Client: The target is a putative S-adenosylmethionine-dependent methyltransferase: MKYLGLDLVIYPSVYEPAEDSFLLANAAMKLRGKILEIGCGSGIVSLICAREGGNVLGVDVNPEAVKCAKINAKRNKIKSVQFIESDLFSNVPKQQFDAILFNPPYLPTSREEVIEGDLNLAFDGGPDGLSVIKQFLNHVDSYLKPGGVLLIILSSLTNEKAIIRKLQEMGYKINFIAQEKFFFEKLYLTKATKP

The starting design is an 83-residue minibinder: QKLNILNVMTPEFIKSIKEFAKILKFDESEETAEKVKELLKKLLKKMPDNPDAQLLLKEVSESSPKEIIRFVKRAASIIQKMQ

Folding the sequences together gives this model.
Amino acid sequence: MKYLGLDLVIYPSVYEPAEDSFLLANAAMKLRGKILEIGCGSGIVSLICAREGGNVLGVDVNPEAVKCAKINAKRNKIKSVQFIESDLFSNVPKQQFDAILFNPPYLPTSREEVIEGDLNLAFDGGPDGLSVIKQFLNHVDSYLKPGGVLLIILSSLTNEKAIIRKLQEMGYKINFIAQEKFFFEKLYLTKATKP
Amino acid sequence: QKLNILNVMTPEFIKSIKEFAKILKFDESEETAEKVKELLKKLLKKMPDNPDAQLLLKEVSESSPKEIIRFVKRAASIIQKMQ
Repeated sequence: MKYLGLDLVIYPSVYEPAEDSFLLANAAMKLRGKILEIGCGSGIVSLICAREGGNVLGVDVNPEAVKCAKINAKRNKIKSVQFIESDLFSNVPKQQFDAILFNPPYLPTSREEVIEGDLNLAFDGGPDGLSVIKQFLNHVDSYLKPGGVLLIILSSLTNEKAIIRKLQEMGYKINFIAQEKFFFEKLYLTKATKP
Repeated sequence: QKLNILNVMTPEFIKSIKEFAKILKFDESEETAEKVKELLKKLLKKMPDNPDAQLLLKEVSESSPKEIIRFVKRAASIIQKMQ
């Protein structure tokens, strides 16, 4: 596919860039300095940031995504980017970034009514989906510079209000800077600034 | 009443959305979009006891060909994000 002058190969097992990817890319292209993308997929967002002058580390848990993103970096002759395999922050070098980018996966959540106290944990799409966002939030603060920014895509199909509330409890200043609307979903591009 | 499309994501619905998205990737004509719309309505009518499927059926029934194409493509992207 082609997007903003990039020519991208998308492997079958890699997320095809869509409205959420484009919202994130359009906002992130203005960022400079050291940039981390969690869940880089095909590399579309990381590559745009790097081309526009950022020093970018893109990571993905899917080794096929990392391979795809590296091929796309070569195809587009973009050098200020690295791609590595990582489960969220697990292989990210211990350093603080000027910006962190995250387009989280969706939870396959059919929630039954709460019967016993912690039953919501058992039915919130299992430990993978909800655990991913919770693990991200537990670690993001140590990887972000004071005054640094988190750009995160949130969906009305997920628990976006709880995620925003958690970021505010962590001291972040929240701004909603773009959205995409469907009759069944709202996508929010959210900027969280670390104090 | 808020529609939660994730509650409509049965194996049959997922398979159908993937097939419709493949068709619409190469043919976005109004004629093809109308055919996909009717197939999607038939699929949703098979779930009469699913409130989200019935809300979606109403929205689909009122949708233009362009809105159907946009819906199918976004639904396919959501399916990918569910892994």

What does the site look like?

Consultant: The target offers a hydrophobic patch around L157, F182, F183 and F184, two loop tyrosines, Y15 and Y106, and the acidic residues D20, E180 and E185. The binder lays helix 4 across them, with further contacts from helix 3 and its N-terminal loop. All structures and binding changes here are computed predictions, unconfirmed by measurement.

Client: Call the best design so far the parent sequence. How does a mutant with E59Y and R74Q compare with it?

Consultant: Binder E59, on helix 3, rests against target F183. R74, on helix 4, forms salt bridges with target D20 and E185, hydrogen-bonds to Y106 and touches F182, F184 and L187. The mutant is predicted to bind worse. Y59 still meets target F183, while Q74 hydrogen-bonds to E185 but loses both salt bridges. The missing charge is a plausible cause, though this pair cannot separate the swaps.

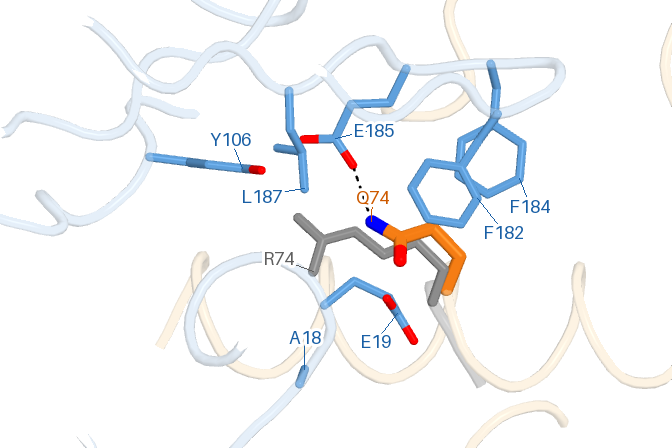
R74Q near target Y106, F182, F184 and E185, with the old side chain gray, the new one orange and target residues blue. Here and below, any dashes link polar atoms that lie close in one sampled model; a bond that most other predictions lack is treated as absent in the text.

Client: What about N7T with M82L?

Consultant: N7, in the binder's loop, has no lasting target contact, and M82, on helix 4, only grazes target Y106 and P108. The pair is predicted to be harmless, without earning a place in the parent sequence. L82 settles against target Y106, apparently adding little.

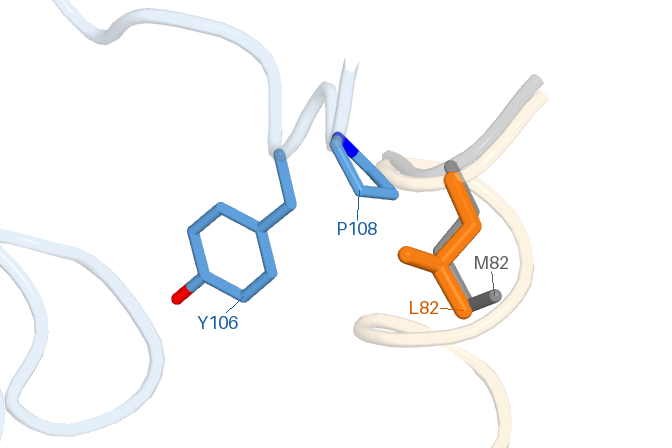
M82L beside target Y106 and P108.

Client: How does K81W fare?

Consultant: K81, on helix 4, lies against target Y15 and Y106, forms a salt bridge with D20, and hydrogen-bonds to N103 and the backbones of P104 and Y106. Predicted binding is weaker with tryptophan. The ring touches most of the same residues and hydrogen-bonds to target Y15, but that probably cannot replace lysine's charge and polar network.

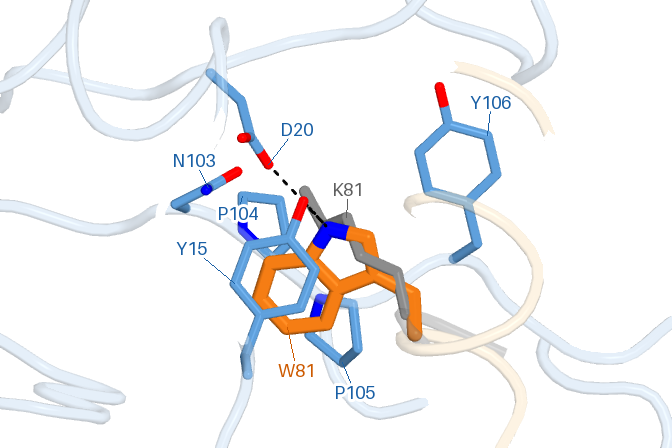
K81W among target Y15, D20, N103, P104, P105 and Y106.

Client: And E59Y alone?

Consultant: The glutamate's only partner is target F183. This mutant is predicted to bind far better and becomes the parent sequence. Y59 touches the same phenylalanine, while binder L56 and F71 lose contact with it. An aromatic ring likely suits that nonpolar neighbour better than a carboxylate does. This also points to R74Q as the harmful half of the earlier pair.

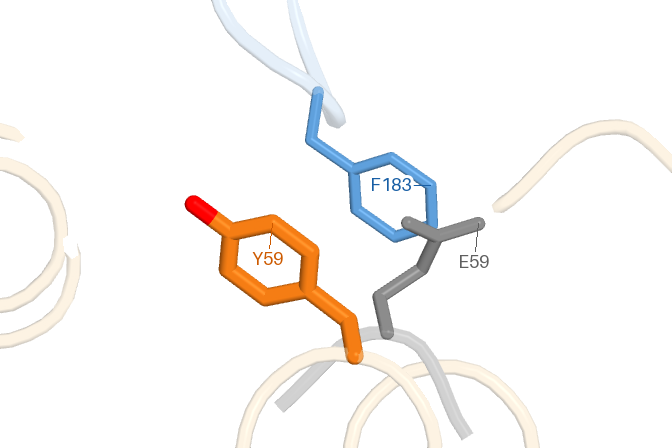
E59Y next to target F183.

Client: What happens with I78H and K81M together?

Consultant: I78, on helix 4, sits against target Y106, L157, F184 and E185, and K81 holds its network around target D20. Predicted binding is far weaker. H78 adds a hydrogen bond to target E185, but M81 merely rests on Y15 and P105, and binder R74 loses its bond to target Y106. Both the lost charge and a polar ring in largely hydrophobic surroundings could contribute.

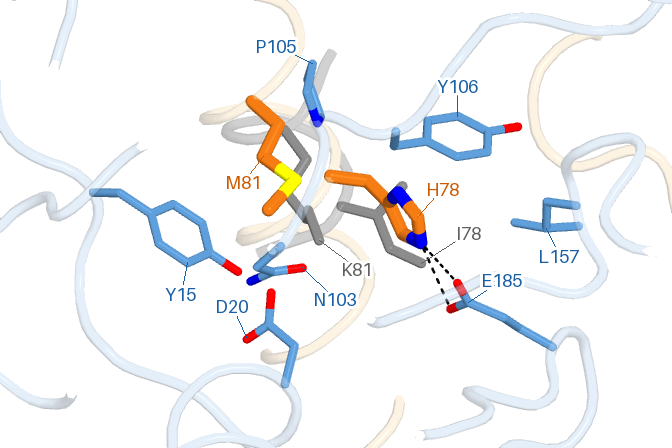
K81M and I78H with target Y15, D20, Y106, L157 and E185.

Client: What does I5L do?

Consultant: I5 reaches from the binder's loop to target L157 and F184. Predicted binding is essentially unchanged, so isoleucine stays. Leucine touches the same pair, suggesting that either hydrophobic shape fits.

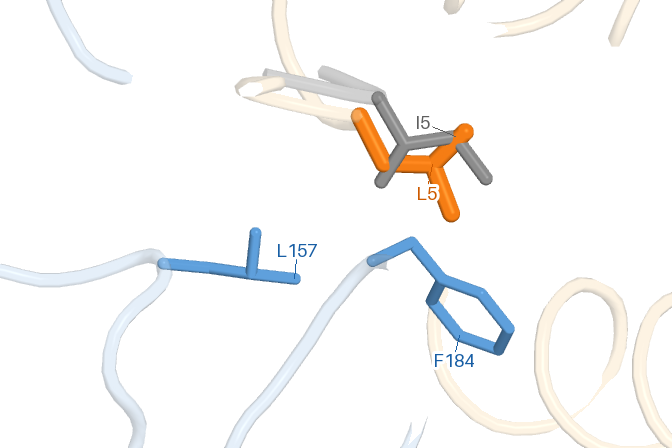
I5L beside target L157 and F184.

Client: And N7H, in the same loop?

Consultant: N7 has no regular partner on the target. The swap is predicted to be harmless, and is not kept. Histidine finds no partner either, which probably explains the indifference.

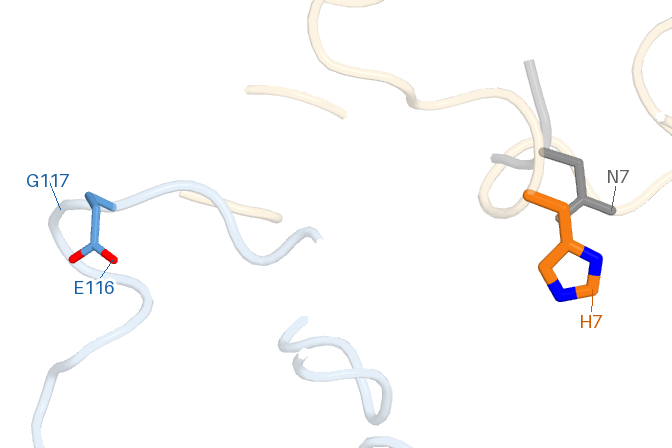
N7H with target E116 and G117.

Client: How about Y59M with Q80R?

Consultant: Y59 leans on target F183. Q80, on helix 4, touches target Y15 and hydrogen-bonds to the backbones of V14 and E16. The mutant is predicted to bind far worse. M59 and R80 still reach target F183 and Y15 respectively, but both backbone bonds disappear. The cost may come from those bonds, the missing aromatic ring, or both.

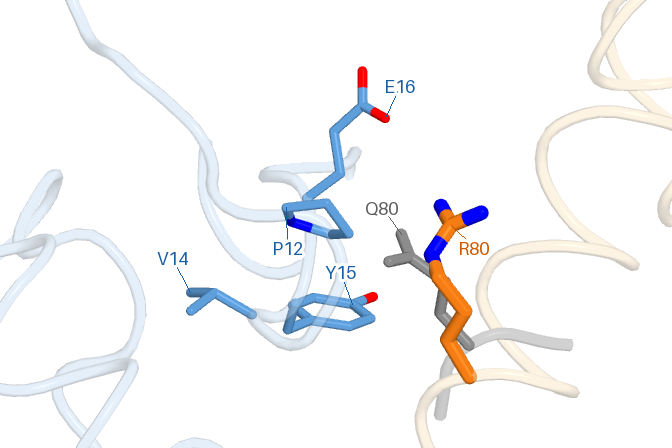
Q80R near target P12, V14, Y15 and E16.

Client: What comes of S77V plus I78D?

Consultant: On helix 4, S77 touches target Y15, while I78 faces target Y106, L157, F184 and E185. The pair is predicted to be very harmful. The mutant cannot be placed reliably on the target, so its contacts are unknown. Burying aspartate among hydrophobic residues and beside a glutamate could be costly, but S77V may share the blame.

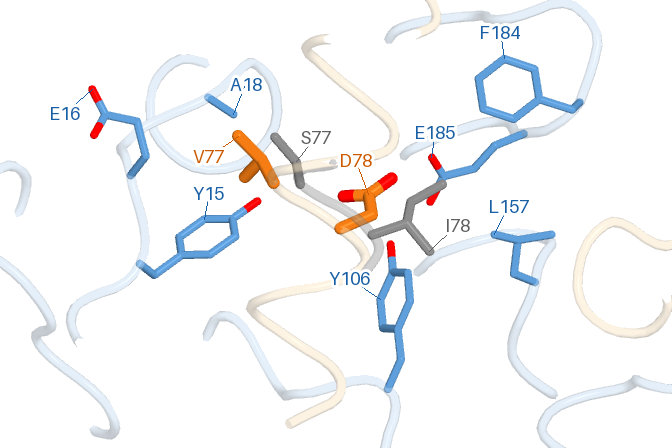
I78D and S77V, laid onto the parent sequence's pose, near target Y15, Y106, L157, F184 and E185.

Client: And L3M with L55I?

Consultant: L3, in the binder's loop, contacts target F183 and F184, and L55, on helix 3, just brushes F183. Predicted binding is stronger, and both swaps join Y59 in the parent sequence. M3 keeps both contacts, and I55 now sits against target F183. Fuller packing around that ring may be the reason, though neither swap can be credited alone.

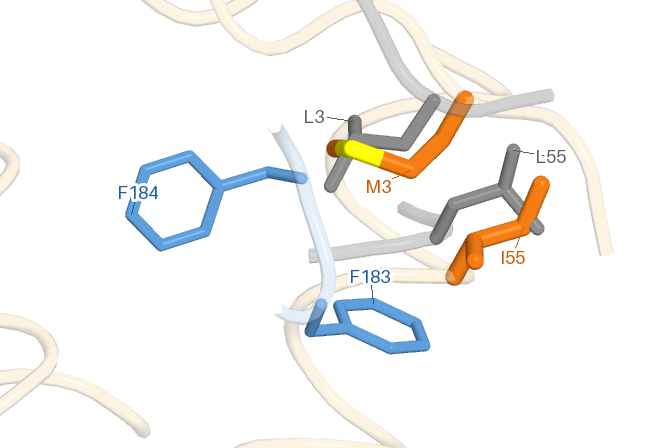
L3M and L55I beside target F183 and F184.

Client: What about K25Q combined with K81A?

Consultant: K25, on helix 1, has only a glancing contact with target E16, whereas K81 bonds to target D20, N103, P104 and Y106. This mutant is predicted to bind far worse. Q25 has no steady partner, A81 hardly reaches the target's tyrosines, and the binder shifts, with R74 losing target D20 and Y106. Given K81W, removing K81 is the likelier cause, although K25Q is not assessed separately.

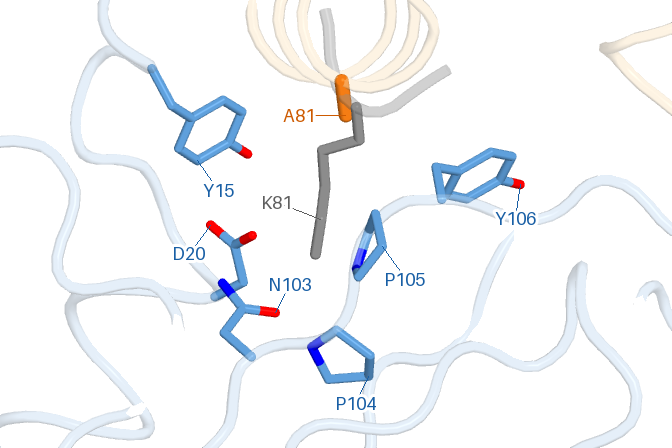
K81A among target Y15, D20, N103, P104 and Y106.

Client: How does L6F compare?

Consultant: L6, in the binder's loop, skims target L157. Predicted binding stays about level, and leucine remains. F6 lies against target Y106 and L157, so added contact here does not seem to bring an advantage.

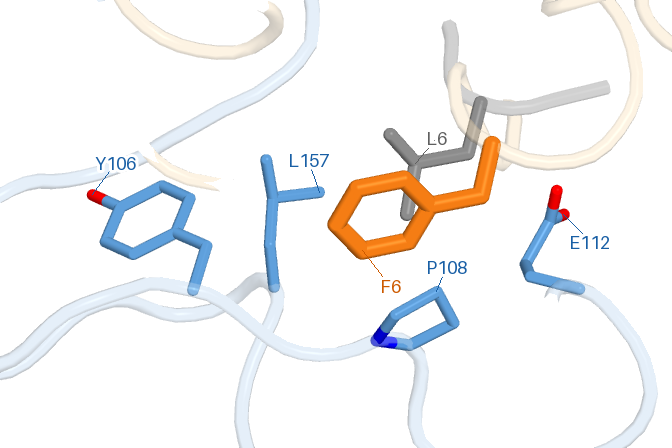
L6F near target Y106, P108 and L157.

Client: What is the prediction for I78V?

Consultant: I78 still contacts target Y106, L157, F184 and E185. The swap is predicted to be helpful and enters the parent sequence. V78 keeps the first three partners and drops E185. Binder A75 now reaches target F184, and binder L56 replaces I55 against target F183. A smaller side chain that remains hydrophobic may let helix 4 seat more comfortably.

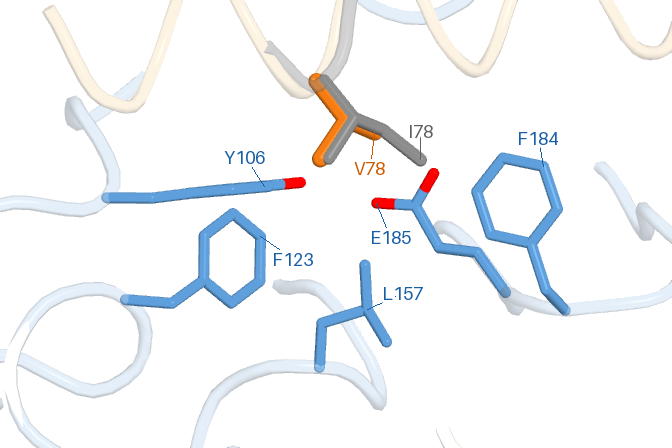
I78V among target Y106, L157, F184 and E185.

Client: And L6M?

Consultant: In this parent sequence, L6 has no persistent target contact. Methionine is predicted to be harmless, but is not carried forward. It reaches target L157, apparently to as little effect as phenylalanine.

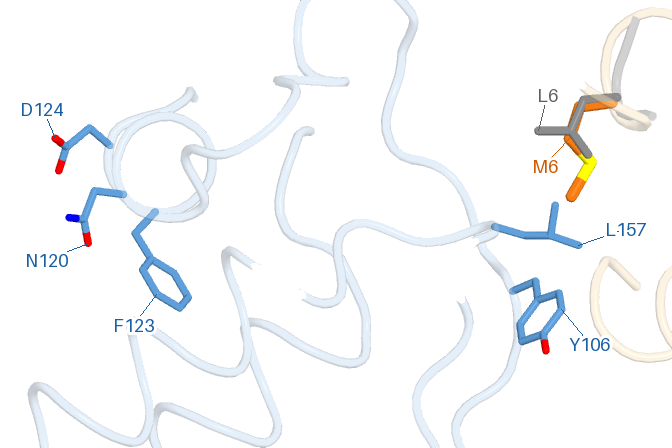
L6M with target Y106, F123 and L157.

Client: What does Y59I do?

Consultant: Y59 rests on target F183. With isoleucine, predicted binding is weaker, so tyrosine stays. I59 still touches that ring, which gains binder E67 and F71 as neighbours and loses M3 and L56. The contacts alone do not explain the result, but a broad aromatic face may matter more than simple hydrophobicity.

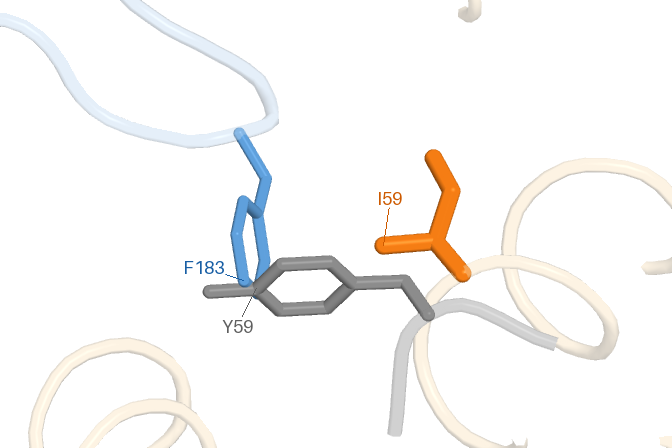
Y59I next to target F183.

Client: How about M9F?

Consultant: M9, in the binder's loop, makes no sustained contact with the target. The mutant is predicted to bind about equally well and is set aside. F9 also stays unengaged, so the position probably lies outside the interface.

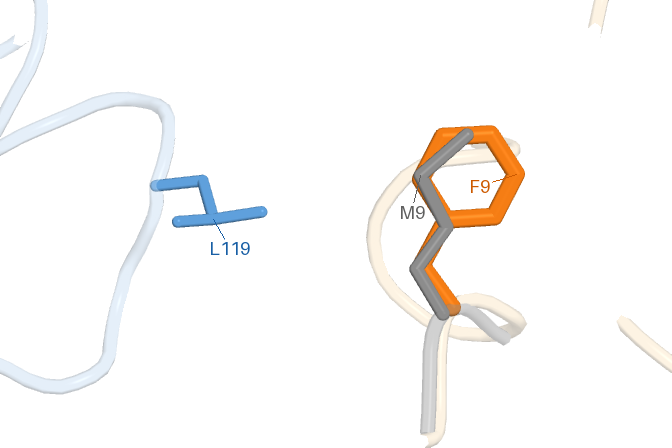
M9F with target L119.

Client: Which design ranks best overall?

Consultant: The one carrying L3M, L55I, E59Y and I78V: QKMNILNVMTPEFIKSIKEFAKILKFDESEETAEKVKELLKKLLKKMPDNPDAQILLKYVSESSPKEIIRFVKRAASVIQKMQ

It is predicted to bind far better than the start. Its interface is modelled with confidence and also includes a salt bridge from binder K25 to target E16.

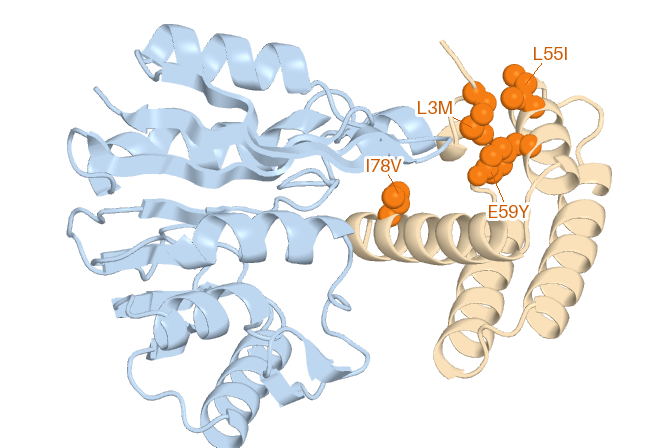
The whole final complex, with the target pale blue, the binder pale orange and side chains that differ from the start as orange spheres.

Client: So what does this target want from a binder?

Consultant: The predictions favor positive charges on helix 4: R74 for target D20 and E185, and K81 for target D20 and the loop around N103. The modelled interface also uses R70 against target E180 and Q80 against the target backbone at V14 and E16, though no single swap tests either.

They also favor a compact hydrophobic residue at binder position 78, valine over isoleucine, facing target Y106, L157 and F184. At 59, tyrosine suits target F183 better than glutamate or isoleucine, with hydrophobic binder residues at 3, 5, 55 and 56 around the same patch.

Swaps at binder positions 6, 7, 9 and 82 barely move predicted binding. The changes to avoid are removing the charge at 74 or 81, giving up the ring at 59 and, less certainly, putting a polar or acidic side chain at 78.